Designing an antibody against ThiS

The target is the thiamine biosynthesis protein ThiS from Erwiniaceae: MKIELNGIAIETEARTLAELLVEQHIDAGCVASAVNGEFVPRERYSSEPLVAGCRLEVLSPMQGG

Starting Fv, with VH and VL each numbered sequentially: VH: QVQLVQSGAEVKKPGSSVKVSCKASGYTFTFSLNHWVRQAPGQGLEWIGWILFGDGRTEYNEKFKGKATITADESTNTAYMELSSLRSEDTAVYYCARHGFEPGSIYWGQGTLVTVSS VL: DIQMTQSPSTLSASVGDRVTITCRSSQSINPNNGHYNYEWYQQKPGKAPKLLIYKISNLQSGVPARFSGSGSGTEFTLTISSLQPDDFATYYCFQARLSGATFGQGTKVEVK

The two are predicted to dock like this:
């Protein structure tokens, strides 16, 4: 499935936002996320579906894990 | 410190089932993969499958589909693997392993010997 | 599933030798293409595997600098620059993505 992550096209096997964060080695507790410009609260990461062509923005003030 | 402790050794008869547990203690990660791996005597490592804590998604090695069932109890930070229809070739040490969110962050259980004999 | 084929299956070596173990994948492994890890493990009899290398070339903390990893595409290597007595063991490559994971069949490094 092809998506855009922070302006960069990537191919992913993730079905949800939570799975994408695992795939990308991102701590879900340290980020804010939006799908197609709409904020997603952390409580929804495991249920928020990803669809082909979506724009995902993941913002972290953290510099590594 | 993170530590994975597995349930004790089992001796089973052919045709029965076994459920191995893997309890993590110490630091808890938001959304982490728990792997199950087996090693038959004198053989290499075989990946069985994983479960994602927090999501509940599982993936299996094709060889183990219908044979292994991986579950988790997030409230106790415990993963389980059940093997059905046991055969002598299922005799092996079964390991659990949990990746943290960082690539080099991995923790292994001590292994559980399952012996299947008449 | 991605298949991982290690070579050689057994390697006889002496202390001080340079040892190279190769792992070939059935599909190209690209870190930007849904692969979340590519690892090398050391295992001694009766022990759980020990992580040596993660993400192809990163040395795990506490692992001696004589171990290194490299590769891209379908071919990846583990190198021991000067074999030590503690390095006689079995080595496995491992790849993981969300759709599944695979170990190579292993390489036993033994005393010549």
């Amino acid at each position: 499935m092809k998506i855009e992550l922070n302006g960069i096209a990537i191919e992913t096997e993730a079905r949800t936002l939570a799975e994408l964060l695992v795939e990308q080695h991102i701590d879900a507790g340290c980020v804010a996320s939006a799908v197609n410009g709409e904020f997603v609260p952390r409580e929804r990461y495991s249920s928020e579906p990803l669809v082909a062509g979506c724009r995902l923005e993941v913002l972290s003030p953290m510099q590594g894990g | 410190q993170v530590q994975l402790v597995q349930s004790g050794a089992e001796v089973k008869k052919p045709g029965s089932s076994v459920k191995v547990s893997c309890k993590a203690s110490g630091y808890t990660f938001t959304f982490s993969l728990n792997h199950w791996v087996r090693q038959a005597p004198g053989q290499g490592l075989e990946w069985i499958g994983w479960i994602l804590f927090g999501d509940g998604r599982t993936e299996y090695n094709e060889k183990f589909k219908g044979k292994a069932t991986i579950t988790a109890d997030e409230s106790t930070n415990t993963a389980y693997m059940e093997l059905s229809s046991l055969r002598s070739e299922d005799t092996a040490v079964y390991y659990c392993a949990r990746h943290g969110f960082e690539p080099g962050s991995i923790y292994w259980g001590q292994g559980t010997l399952v012996t299947v004999s008449s | 599933d991605i298949q991982m084929t290690q070579s050689p299956s057994t390697l006889s070596a002496s202390v001080g030798d340079r040892v190279t173990i190769t792992c070939r994948s059935s599909q190209s492994i690209n870190p930007n293409n849904g692969h979340y890890n590519y690892e090398w493990y050391q295992q001694k009899p009766g022990k759980a595997p020990k992580l040596l290398i993660y993400k192809i070339s990163n040395l795990q903390s506490g692992v001696p600098a004589r171990f290194s990893g490299s590769g891209s595409g379908t071919e990846f290597t583990l190198t021991i620059s000067s074999l030590q007595p503690d390095d006689f063991a079995t080595y496995y490559c491992f790849q993981a993505r969300l759709s599944g994971a695979t170990f190579g069949q292993g390489t036993k490094v033994e005393v010549k």

All structures and binding outcomes here are computed predictions, not measurements.

1. How do VH Gly54Tyr and Arg57Met fare? The candidate is predicted to bind far worse, and has no reliable placement on ThiS. In the parent, Gly54 grazes target Ser46, while Arg57 forms a salt bridge with target Glu19 and hydrogen-bonds to the target's Glu13 backbone. Methionine cannot pair charges, and tyrosine may crowd the surface; either could be responsible.

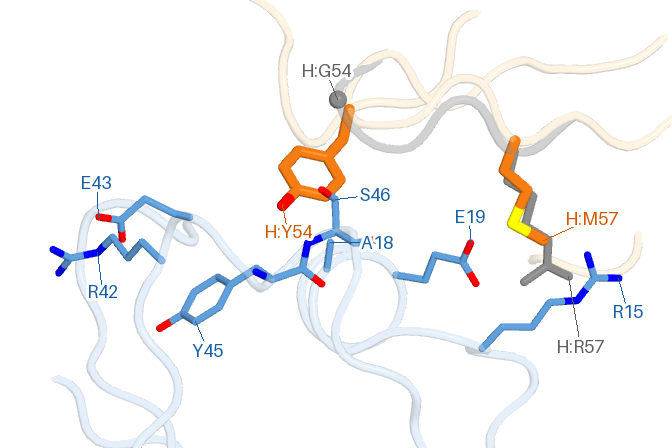
VH Arg57Met and Gly54Tyr are overlaid on the parent's pose near target Arg15, Glu19 and Ser46, with old side chains gray, new ones orange and target residues blue. Throughout, dashed lines are the polar contacts of just the one model drawn; some don't hold up in repeat predictions, and the text doesn't count them.

2. What about VH Leu33Tyr and Glu102Leu with VL Arg97Thr and Ser99Thr? By the model, binding is far less likely, and the pose is uncertain. VH Leu33 rests against target Val22 in the parent, and Glu102 has no lasting contact. VL Arg97 and Ser99 hold target Glu13 through a salt bridge and hydrogen bonds. Threonine cannot replace that salt bridge, one plausible cost among several.

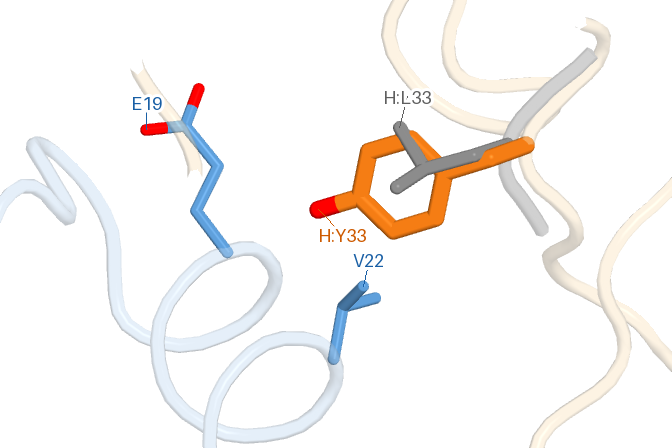
VH Leu33Tyr is overlaid on the parent's pose beside target Glu19 and Val22.

3. What follows from VH Thr30Ile, Arg57Pro and Phe101Leu plus VL Tyr36Lys? Predicted binding is much worse, with no dependable pose. Proline removes the charge that pairs with target Glu19. Also replaced are the rings of VH Phe101, against target Asp27, and VL Tyr36, against target Glu23 and His25, so the blame cannot be divided.

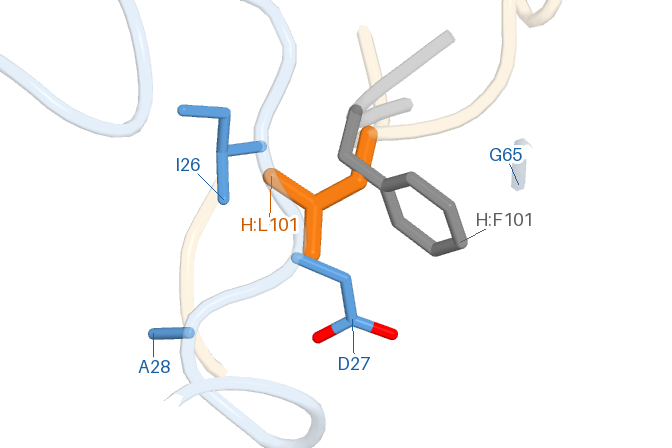
VH Phe101Leu is overlaid on the parent's pose near target Ile26, Asp27 and Ala28.

4. How does the model judge VH Thr30Val and Leu52Val with VL Leu98Ala and Ser99Arg? It finds the candidate far less likely to bind and cannot place it reliably. The parent's VL Leu98 lies across target Glu13, Ala14, Glu19 and Glu23, a stretch alanine is probably too small to cover. VH Leu52, touching target Glu19, also shrinks, and VL Ser99 loses its hydroxyl.

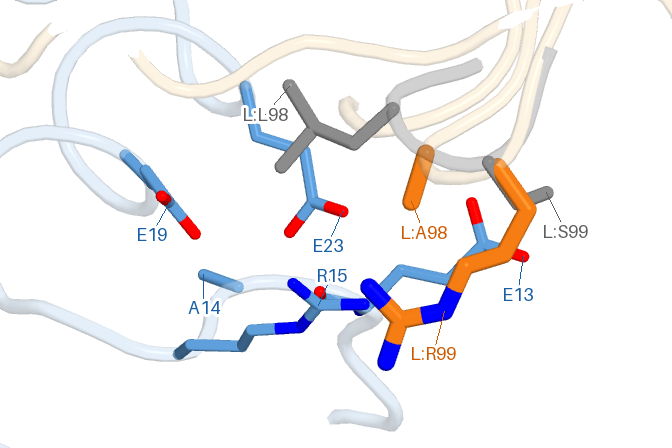
VL Leu98Ala and Ser99Arg are overlaid on the parent's pose near target Glu13, Ala14, Glu19 and Glu23.

5. What happens with VH Glu102Thr and VL Arg97His? This pair is predicted to bind far worse, without a settled pose. VH Glu102 has no regular partner in the parent, so suspicion falls on VL position 97. Histidine, shorter and mostly uncharged, is a poor substitute in the salt bridge with target Glu13.

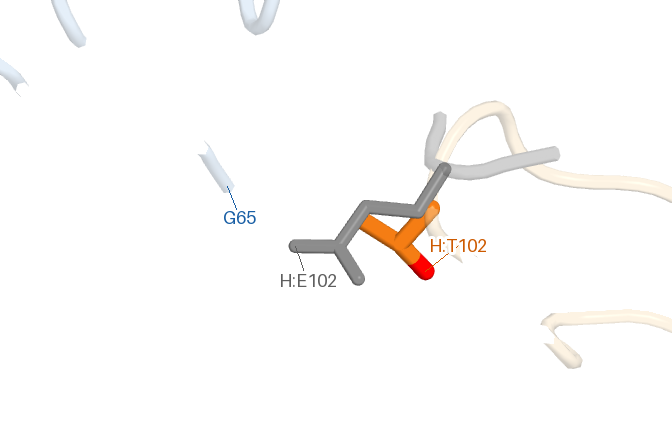
VH Glu102Thr is overlaid on the parent's pose near target Gly65.

6. Do VH Gly54Ala and Glu102Asp with VL Asn32Tyr make a difference? Predicted binding is about the same, and the parent stays. VH Ala54 only brushes target Ala18 and Ser46, and Asp102 remains unengaged. VL Tyr32 loses asparagine's faint contact with target Ile10 and Glu11. These marginal positions seem to tolerate the changes.

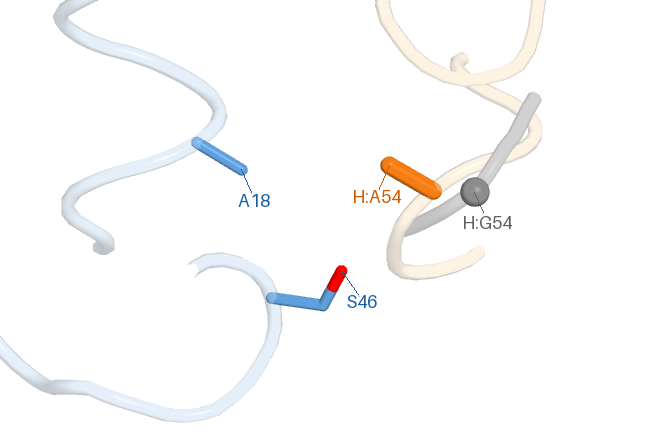
VH Gly54Ala is shown with target Ala18 and Ser46.

7. Where do VH Phe101Tyr and VL Asn33Asp and Tyr36Thr lead? The candidate is much less likely to bind, by the model, and its placement is unclear. VL Asp33 brings a negative charge near target Glu11, which may repel it. VL Thr36 lacks the ring that meets target Glu23 and His25, while VH Tyr101 adds a hydroxyl to the ring beside target Asp27.

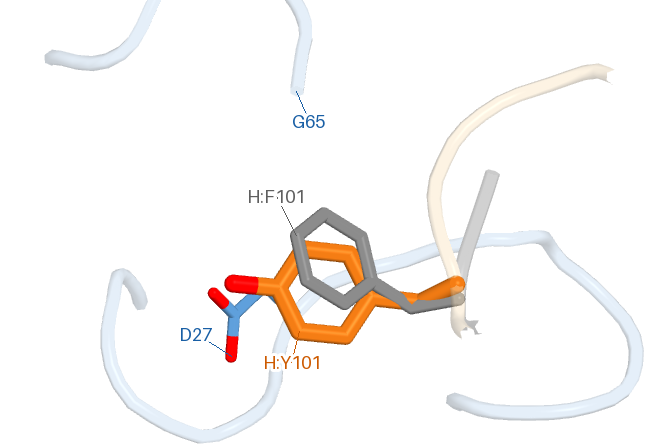
VH Phe101Tyr is overlaid on the parent's pose near target Asp27 and Gly65.

8. What do VH Leu52Ile and Asp55Leu do? The candidate is predicted to bind better and becomes the parent. Asp55 hydrogen-bonds to target Thr16 but sits close to the like-charged target Glu19. Leu55 instead nestles against target Ala18 and Ser46, and Ile52 trades contact with target Glu19 for Val22. Relieved repulsion and nonpolar contact plausibly outweigh the lost hydrogen bonds, including those from VH Arg57 and VL Tyr36.

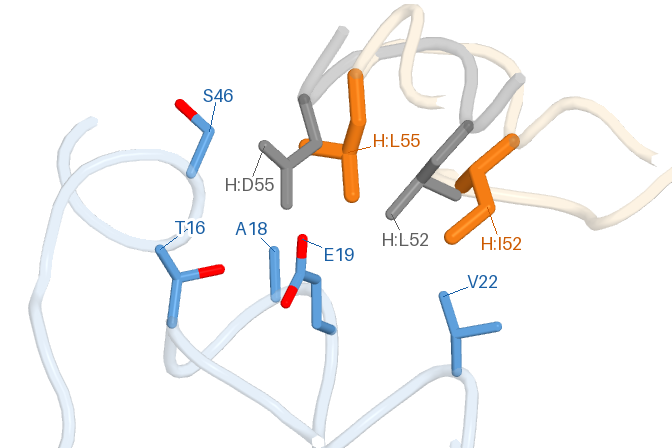
VH Asp55Leu and Leu52Ile are shown with target Thr16, Ala18, Glu19, Val22 and Ser46.

9. How do VH Tyr27Ile and VL Leu98Ile and Ser99His compare? Binding is predicted to be far worse, despite a new salt bridge from VH Glu59 to target Arg15. VL Ile98 no longer reaches target Ala14 or Glu23, and VL positions 98 and 99 both stop hydrogen-bonding to target Glu13. VH position 27 also loses its hydrogen bond to target Asp27. These losses together probably explain the drop.

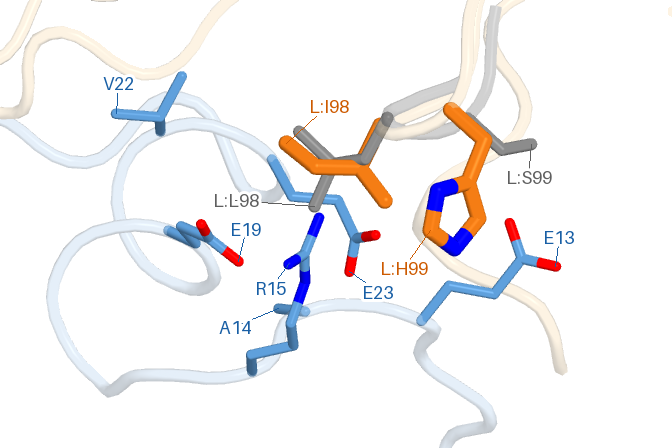
VL Leu98Ile and Ser99His are shown with target Glu13, Ala14, Glu19 and Glu23.

10. And VH Glu102Gly with VL His35Gln and Tyr36Phe? By the model, this candidate is more likely to bind, so it is carried forward. Where VH Glu102 skims target His25, Gly102 forms a backbone-to-backbone hydrogen bond with it, perhaps helped by glycine's flexibility. VL Gln35, like the histidine, bonds to the target's Glu11 backbone, though it loses contact with target Glu23. VL position 36 has no persistent contact before or after.

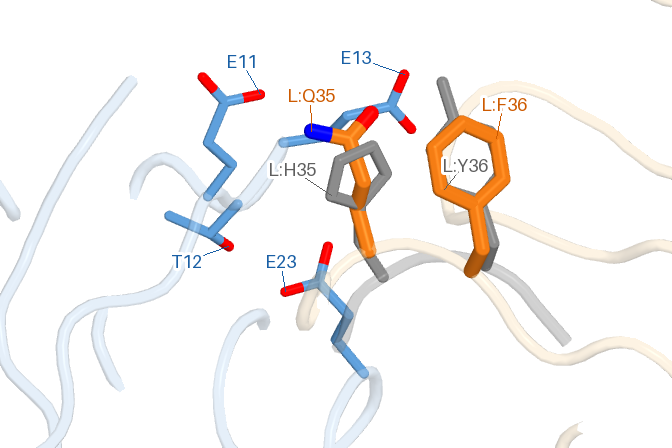
VL His35Gln and Tyr36Phe are shown with target Glu11, Thr12, Glu13 and Glu23.

11. What comes of VH Phe29Arg, His99Tyr, Pro103Gly and Ser105Leu? The set is predicted to bind better and becomes the parent. Arg29 keeps the contact with target Asp27, where a positive charge may be welcome, although no salt bridge appears. Tyr99 leans on target His25, which histidine only grazes, as Gly103 eases away. Leu105 stays clear of the target. The hydrogen bonds of VH Tyr27 and Gly102 disappear, so contacts only partly explain the gain.

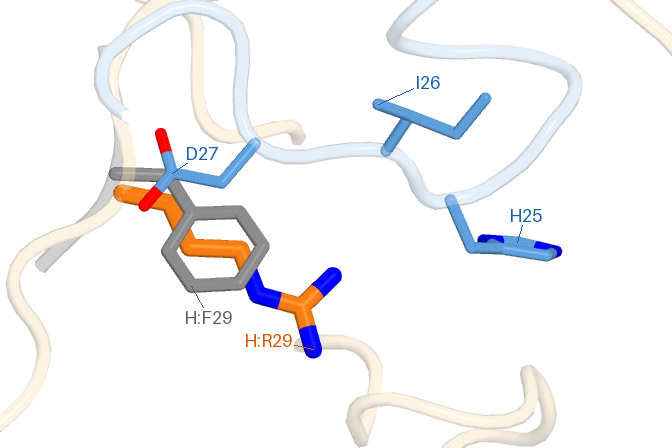
VH Phe29Arg is shown with target His25, Ile26 and Asp27.

12. What is the effect of VH Arg29Tyr, Tyr99Phe and Gly100Lys with VL Ser99Arg? The model makes binding less likely, even though VH Phe99 adds contact with target Val22 and VH Phe101 gains target His25, Ile26 and Asp27. VH Tyr29 still meets target Asp27 but lacks a charge, and Lys100 just reaches target His25. VL Arg99 keeps the backbone hydrogen bond to target Glu13 but loses serine's side-chain bond, a possible cost.

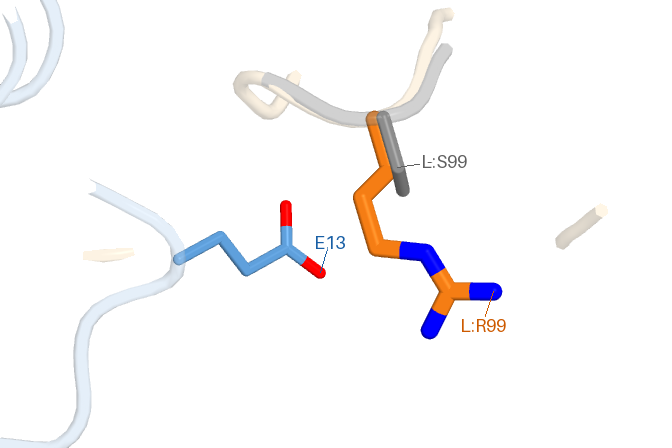
VL Ser99Arg is shown with target Glu13.

13. How does VH Tyr99Phe fare alongside VH Thr28Tyr? Predicted binding is essentially unchanged, so the parent remains. Position 28 brushes target Asp27 either way, and Phe99 keeps target His25 while adding Val22. The tyrosine hydroxyl seems dispensable, suggesting that the previous candidate's decline comes from its other changes.

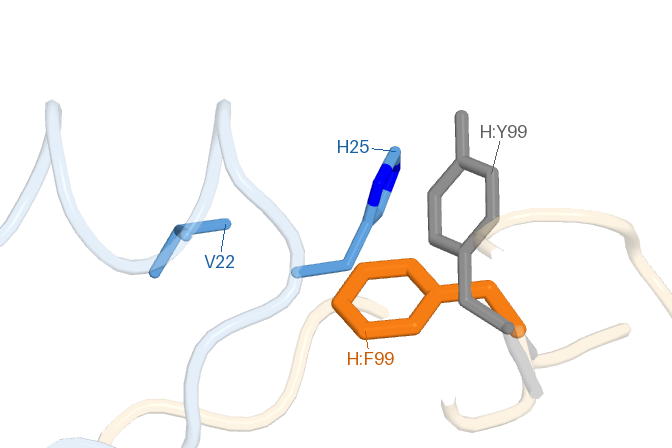
VH Tyr99Phe is shown with target Val22 and His25.

14. What about VH Leu55Tyr with VL Pro31Leu and Asn37Thr? The candidate is about as likely to bind as the parent, by the model, and is not kept. VH Tyr55 retains target Ala18 and Ser46 and adds hydrogen bonds to target Thr16 and Glu19. VL position 31 stays out of contact, and Thr37 loses a faint touch on target His25. The contacts do not explain why the added bonds bring no gain.

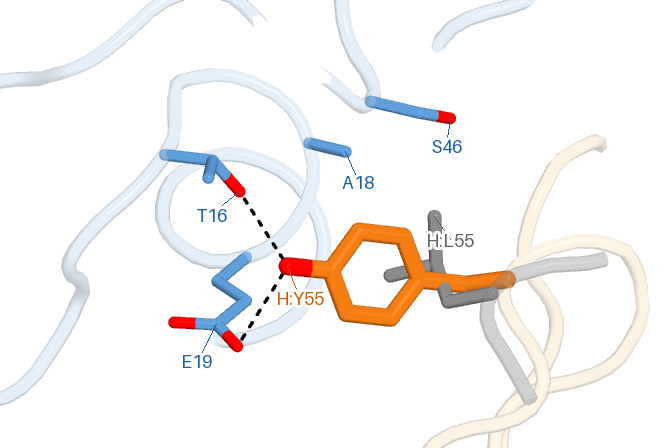
VH Leu55Tyr is shown with target Thr16, Ala18, Glu19 and Ser46.

15. How do VH Arg29Ala and Leu55Trp with VL Leu98Pro turn out? They are predicted to bind far worse, with no trustworthy pose. Alanine shortens the side chain facing target Asp27, and tryptophan may be too large where leucine and tyrosine fit. Proline lacks both a backbone NH and leucine's reach, possibly disrupting the hold on target Glu13.

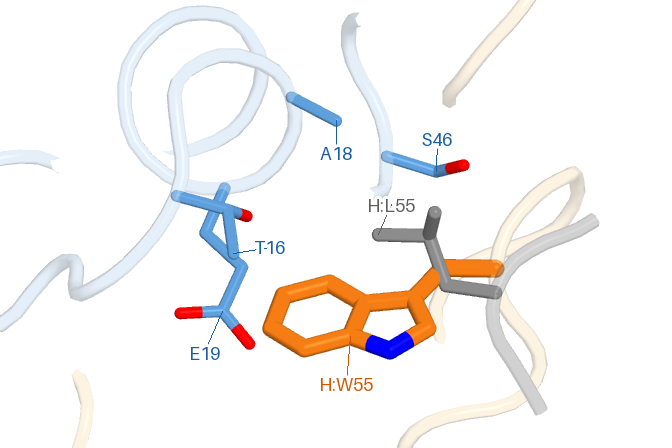
VH Leu55Trp is overlaid on the parent's pose near target Thr16, Ala18, Glu19 and Ser46.

The best design is candidate 11, which also carries the changes from candidates 8 and 10. It has a confidently modelled interface and is predicted to bind far better than the start: VH: QVQLVQSGAEVKKPGSSVKVSCKASGYTRTFSLNHWVRQAPGQGLEWIGWIIFGLGRTEYNEKFKGKATITADESTNTAYMELSSLRSEDTAVYYCARYGFGGGLIYWGQGTLVTVSS VL: DIQMTQSPSTLSASVGDRVTITCRSSQSINPNNGQFNYEWYQQKPGKAPKLLIYKISNLQSGVPARFSGSGSGTEFTLTISSLQPDDFATYYCFQARLSGATFGQGTKVEVK

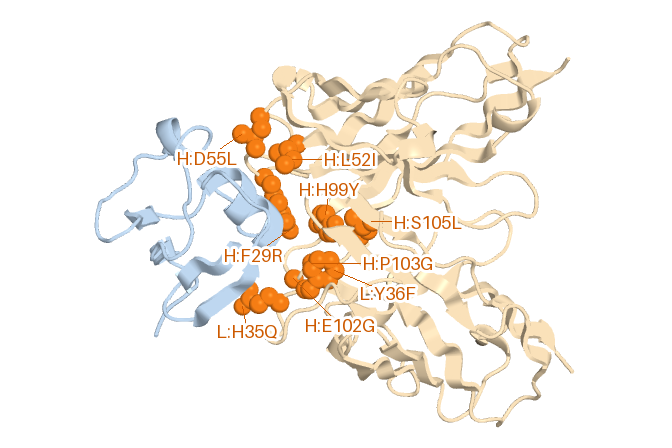
The final complex shows the target in pale blue, the binder in pale orange and side chains that differ from the start as orange spheres.

The predictions favor holding target Glu13 with a positive VL Arg97 and a small, hydrogen-bonding VL Ser99, while VL Leu98 spans the neighboring surface and VH Arg57 pairs with target Glu19. Every candidate altering one of these fares worse, though always with other changes present.

Around target Ala18, Val22 and Ser46, the model favors nonpolar side chains at VH Phe31, Leu33, Ile52 and Leu55, with tyrosine also tolerated at 55. It favors tyrosine or phenylalanine at VH 99 against target His25, and VH Arg29 and Thr30 beside target Asp27. The predictions argue against placing acidic side chains near the target's glutamates, or giving up the salt bridges and hydrogen bonds that hold them.